# Redesigning a minibinder for a DUF5683 protein

The target is a bacterial DUF5683 domain-containing protein.

Target sequence: MLIIFLSLDTLNYKSPKKSVLLSTLIPGGGQFYNEKMLKGFIISSIDISSFSLFLYNTYKYNTTKQENYYWSSISYFIAFFAIKMFSIVDAYIDSKMINAKRSKEKIEKNIKETIY

Starting binder: DDDIEKDFQRARLSGIARAVSFVISAIEAALRRASQSGSSSSSPSGRRGRRRFQRILEILKELLKELEEEL

A model of the two together, with the target as the first chain:
Amino acid sequence: MLIIFLSLDTLNYKSPKKSVLLSTLIPGGGQFYNEKMLKGFIISSIDISSFSLFLYNTYKYNTTKQENYYWSSISYFIAFFAIKMFSIVDAYIDSKMINAKRSKEKIEKNIKETIY
Amino acid sequence: DDDIEKDFQRARLSGIARAVSFVISAIEAALRRASQSGSSSSSPSGRRGRRRFQRILEILKELLKELEEEL
Repeated sequence: MLIIFLSLDTLNYKSPKKSVLLSTLIPGGGQFYNEKMLKGFIISSIDISSFSLFLYNTYKYNTTKQENYYWSSISYFIAFFAIKMFSIVDAYIDSKMINAKRSKEKIEKNIKETIY
Repeated sequence: DDDIEKDFQRARLSGIARAVSFVISAIEAALRRASQSGSSSSSPSGRRGRRRFQRILEILKELLKELEEEL
């Protein structure tokens, strides 16, 4: 019983450092780690799409030297970096928020039991 | 819980505003670099590309203003 209770407490906490690392390395990784599946799918789709379009336009510019590919490449790289930064910040805040709510709930439970 | 969530949402908006500000700075740097090269300023496709980014800058600056008002 005590082991199950302690396991439930630790399973609900999220490491902000791990969230940041996962979002950095994996599209939407921190959102998935924080169990925010809808956000994770949306962010990962935008991340993958913008990076793929960046690579495509960079290749076309290098082979054709047309300036429209240069500007498109810059556009998608900026979009990729923007969504990546958003994902990292969002994952960090969500982990902190989850942990803060869990800590508050634990403190309120302890106060109730003391008043008993 | 509502108070905790509201405080964290304000922190998130602040982080988003910083990301938008970075994007604005990156676009301005790209436009400045293109102007220095000279080739994009004289070609029709280069002028069209610069106008498109200038419109995007206007939209992003409006977005940043709205984000900062919510803080």

Every structure and binding outcome here comes from computation rather than experiment.

## Step 1: R12S and R50N

The binder's R12 forms salt bridges with target D90 and D94 and rests against I93, near the like-charged K39. Binder R50 lies against target W71.

Due to these substitutions, the predicted interaction is undermined. No reliable binding arrangement emerges. Both replacements are shorter and uncharged, so lost reach or lost salt bridges could be responsible.

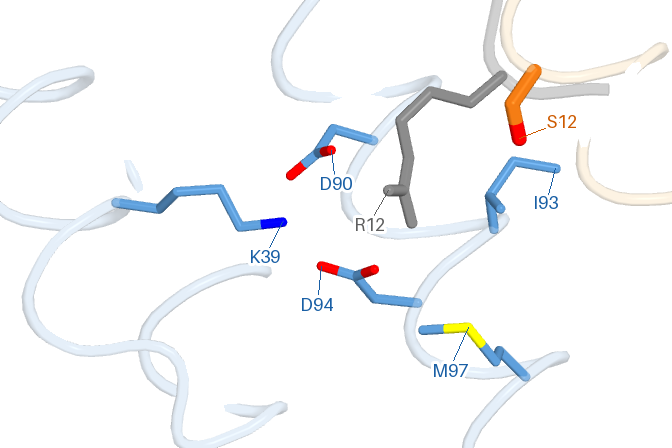
R12S near target D90, I93 and D94, with the variant overlaid on the earlier pose (old side chain gray, new orange, target residues blue). In every panel, a dashed line is a polar contact in that particular model; the discussion ignores those that don't recur across predictions.

## Step 2: E5I and S39K

Binder E5 pairs with target K101, while binder S39 has no lasting contact.

The variant's modelled interaction loses strength against the reference, still the starting design, and its placement is uncertain. Isoleucine cannot form a salt bridge, though the added lysine may also matter.

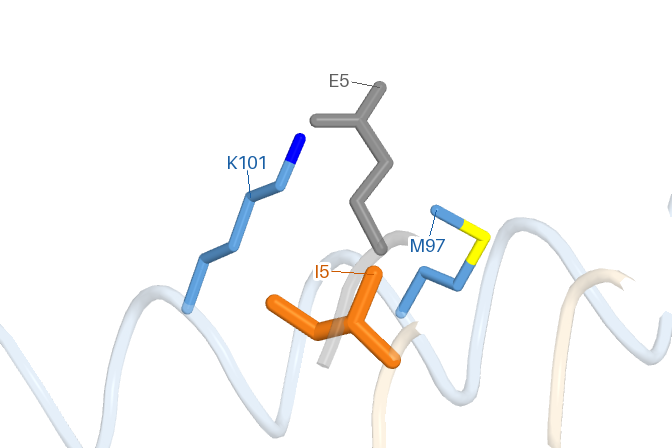
E5I beside target M97 and K101.

## Step 3: R12Y and I59D

Tyrosine replaces the binder arginine that bridges target D90 and D94. Binder I59, in helix 3, makes no consistent contact.

If both substitutions are made, the binder is expected to bind worse. It finds no convincing position. Tyrosine gives up the charge pairing, and aspartate may destabilize helix 3.

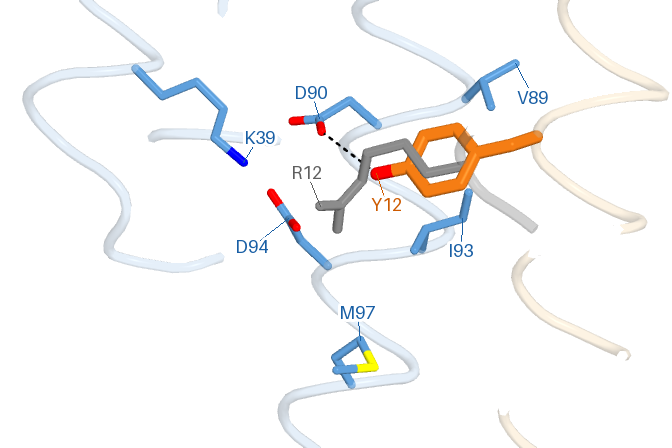
R12Y among target K39, D90, I93 and D94.

## Step 4: A19R and G46L

Binder A19 sits against target M85, and binder G46 grazes target E67 and W71.

This variant is a worse predicted binder than the reference, with no dependable docking. A long, charged arginine probably suits the nonpolar surface at M85 poorly, although replacing the flexible glycine could contribute.

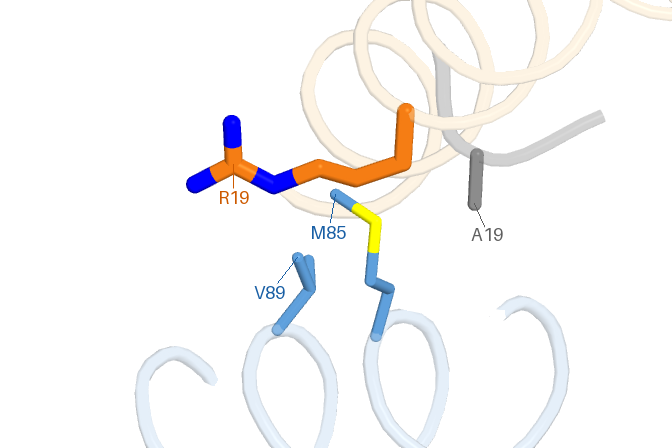
A19R beside target M85 and V89.

## Step 5: R12Y and S39P

Binder R12 again exchanges its salt bridges to target D90 and D94 for a ring. Binder S39, without a regular target partner, becomes proline.

Predicted engagement of the target wanes, and the arrangement is unresolved. The missing charge is a suspect, but proline could also disrupt helix 2.

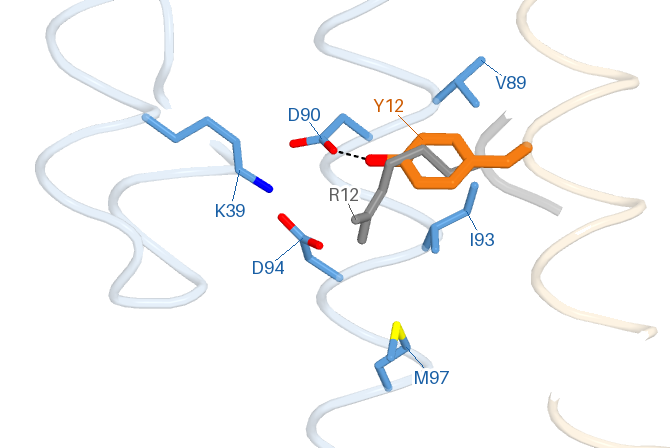
R12Y with target K39, D90, I93 and D94 nearby.

## Step 6: E5Y and A11L

Binder E5 is the salt-bridge partner of target K101. Binder A11 just brushes target I93.

With these substitutions, the computed interaction weakens. The binder cannot be placed with confidence. Losing glutamate's charge or crowding I93 with leucine might explain it.

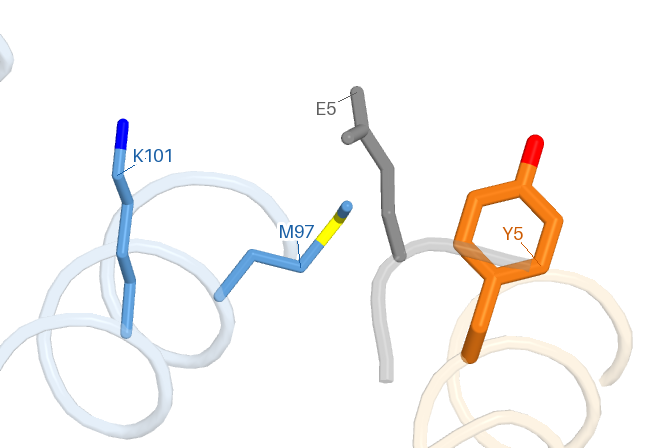
E5Y next to target M97 and K101.

## Step 7: Q9R and R12Y

Binder Q9 lightly touches target M97, about a helical turn from where binder R12 meets target D90 and D94.

The modelled interaction loses strength against the reference, leaving no trustworthy pose. An arginine at position 9 apparently cannot stand in for the one at 12.

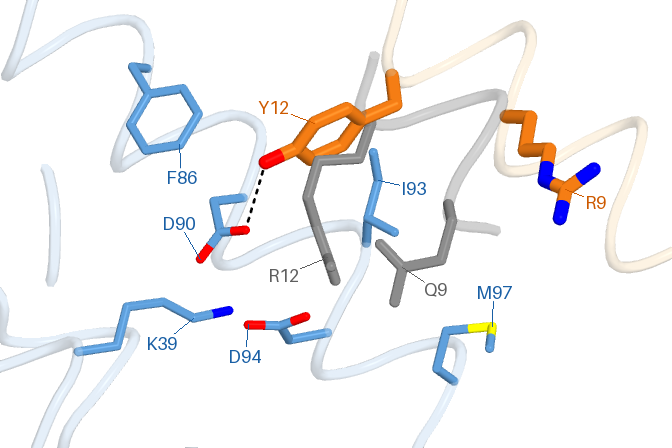
Q9R and R12Y near target D90, I93, D94 and M97.

## Step 8: R12Y and S40L

Binder R12, the partner of target D90 and D94, changes along with binder S40, which skims target E67.

With this pair, the binder is predicted to bind worse, and its position is again unclear. R12Y has now fared poorly with several different companions, making it the likelier cause.

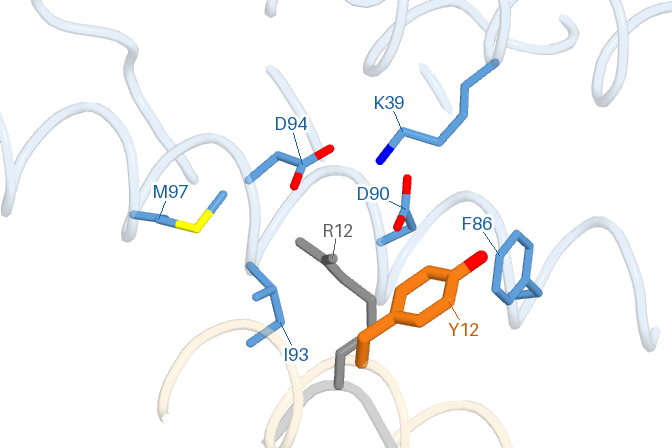
R12Y near target D90, I93 and D94, with the variant overlaid on the earlier pose.

## Step 9: A19Y and F22M

Binder A19 contacts target M85, while binder F22 lies across target F81 and M85.

The variant is a poorer predicted binder than the reference, and no credible complex forms. Tyrosine may be too large here, or methionine may fit less snugly than phenylalanine's flat ring.

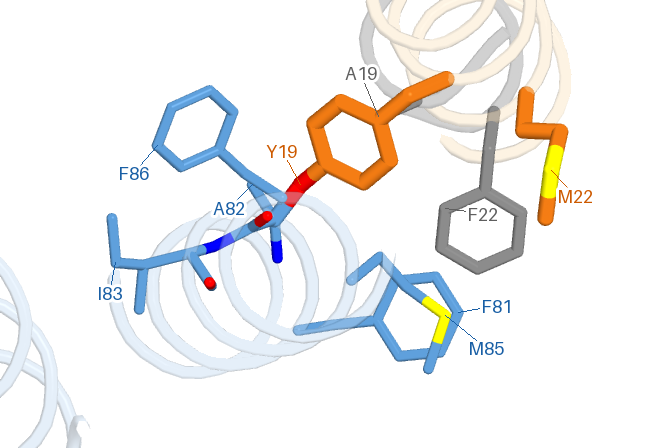
A19Y and F22M near target F81, A82, M85 and F86.

## Step 10: A19I and S40L

Binder A19 reaches only target M85, and binder S40 has a glancing contact with target E67.

Predicted engagement intensifies greatly, and this variant becomes the reference. Binder I19 nestles among target A82, M85 and F86, while binder L40 rests on target E67 and Y70. Elsewhere, binder I4 gains target A100 and binder S45 hydrogen-bonds to target E67, though binder D1 loses its salt bridge to target K104.

Isoleucine plausibly fills a nonpolar space that alanine underfills and that suits arginine or tyrosine poorly. Leucine adds packing too, so the credit cannot be divided.

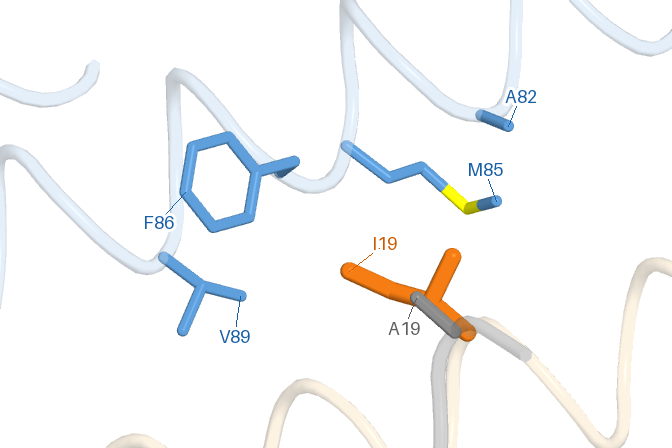
A19I among target A82, M85, F86 and V89.

## Step 11: A30T and G49N

The reference now carries A19I and S40L. Its A30 only grazes target W71 and I74, and its G49 brushes W71.

Due to the new substitutions, the predicted interaction is reinforced, and both join the reference. Binder T30 presses against target W71 and I74, and binder N49 against W71. Binder S45 switches its hydrogen bond from target E67 to N68, and binder F53 loses target S75. Modestly larger side chains seem to close gaps around the tryptophan, though neither is tested alone.

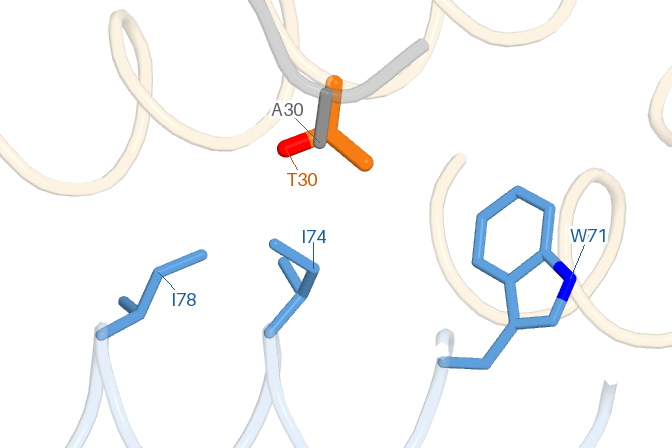
A30T beside target W71, I74 and I78.

## Step 12: D2S and F8L

Binder D2 has no stable contact, whereas binder F8 covers target I93, K96, M97 and A100.

The modelled interaction keeps roughly the strength of the reference, which stays in place. Binder L8 retains those contacts except A100, and S2 remains unengaged. Binder Q9 gains target M97, while binder E5 loses target K101. Leucine seems to cover enough of the patch, and the E5 salt bridge looks dispensable here.

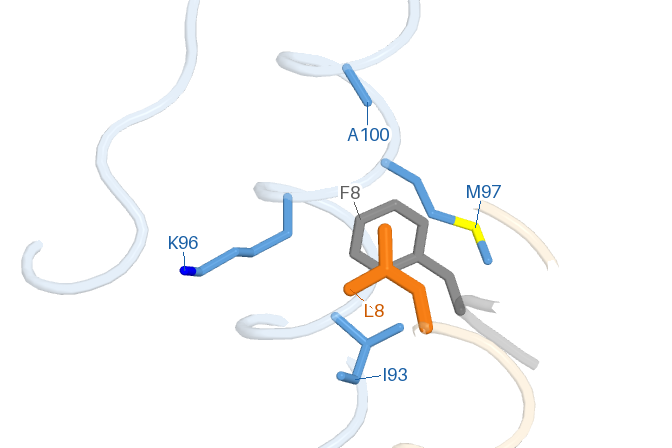
F8L against target I93, K96, M97 and A100.

## Step 13: S25D and R33H

Binder S25 makes no persistent contact, and binder R33 just reaches target Y70.

If both are substituted, the binder is expected to bind about equally well, so the reference stands. Neither new residue holds onto the target, although binder N49 gains a hydrogen bond to target N68. Both positions appear peripheral.

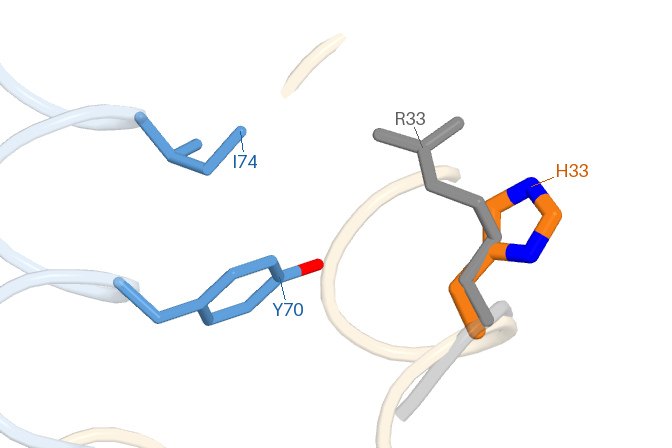
R33H near target Y70 and I74.

## Step 14: R12Y and R33H

In the reference, R12 still bridges target D90 and D94 and touches I93, while R33 skims target Y70.

The variant is a worse predicted binder than the reference and is dropped. Binder Y12 hydrogen-bonds to both aspartates and lies against D90 and I93, and binder H33 meets target Y70. Binder A11 gains target I93, but binder E5 loses target M97 and K101.

Since R33H is tolerated in step 13, R12Y is the likelier cause. Neutral hydrogen bonds probably do not make up for arginine's salt bridges.

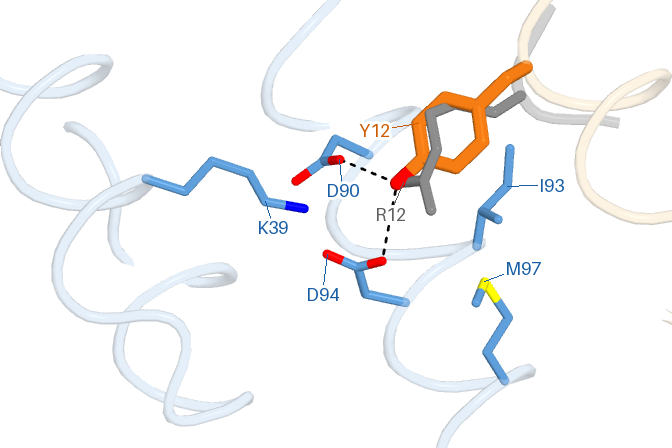
R12Y facing target K39, D90, I93 and D94.

## Step 15: I27L and F53L

Binder I27 lightly contacts target I78, and binder F53 rests on target W71 and I74.

Predicted engagement wanes, and the reference is kept. The binder adopts a different pose, with its L27 on target S75, I78 and A79 and its L53 on target S75 and Y76. Removing the ring may loosen the hold around W71, though I27L could also drive the shift.

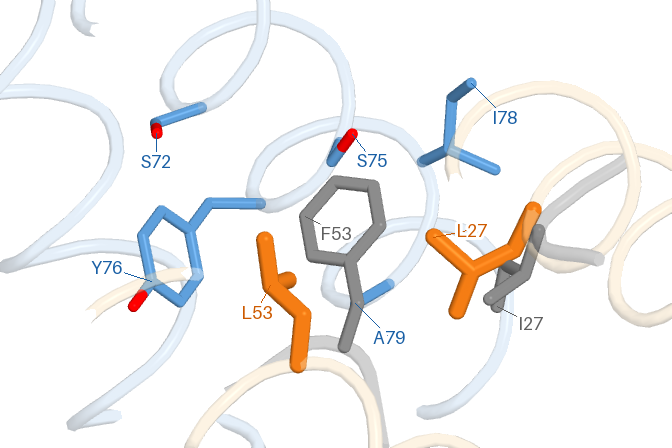
F53L and I27L near target S75, Y76, I78 and A79, with the old binder overlaid on the new pose.

## Step 16: F8L and Q9R

Binder F8 spans target I93, K96, M97 and A100. Binder Q9 has no steady partner in this reference.

With these substitutions, the predicted interaction is essentially undisturbed, and neither is adopted. Binder L8 again gives up only A100, binder R9 brushes target M97, and binder E5 loses target K101. This supports the inference that leucine suffices at position 8.

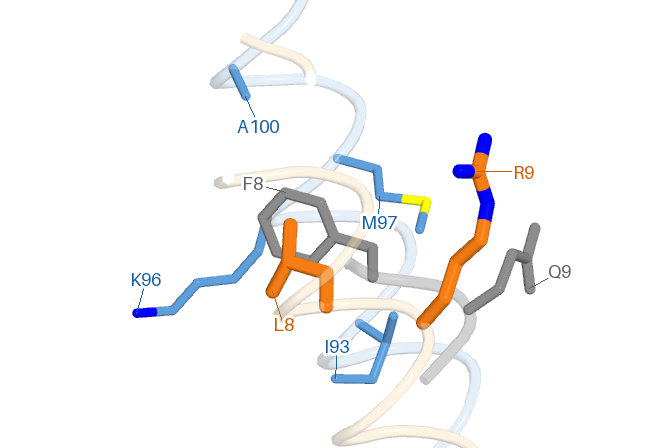
F8L and Q9R near target I93, K96, M97 and A100.

## What this target wants

The best design comes from step 11 and carries A19I, A30T, S40L and G49N. It is predicted to bind far better than the start, with a confidently modelled interface.

Final binder: DDDIEKDFQRARLSGIARIVSFVISAIEATLRRASQSGSLSSSPSGRRNRRRFQRILEILKELLKELEEEL

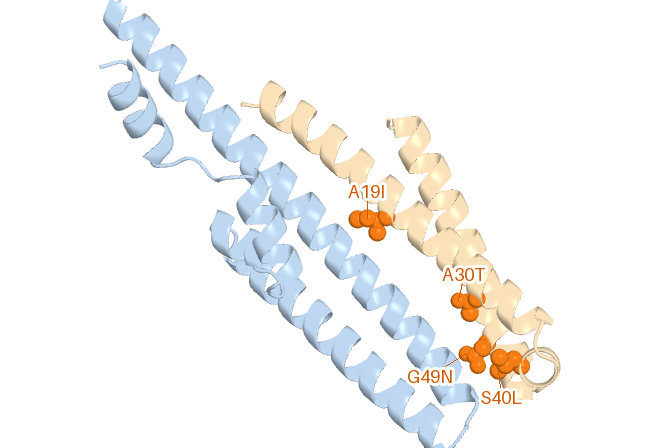
The final complex, with the target pale blue, the binder pale orange and the side chains changed from the start as orange spheres.

The predictions favor a largely nonpolar face on binder helix 1. Its F8, or a leucine, covers target I93, K96 and M97. Binder I16, I19, F22, V23 and A26 follow the target's hydrophobic stretch from F86 to I78, with position 19 apparently suited to a medium-sized, branched side chain.

The favored charge is binder R12, paired with target D90 and D94. The salt bridge from binder E5 to target K101 looks less important, although both variants replacing E5 fare worse.

At the other end, the predictions favor enclosing target W71 with binder T30, A34, N49, R50 and F53. Binder L40 covers target E67 and Y70, while the small polar side chains of binder S43 and S45 hydrogen-bond to target E67 and N68.

With the caution that every substitution is tested in a pair, the predictions argue against replacing binder R12, putting charge or a large ring at position 19, and shrinking the aromatic side chains at 22 and 53.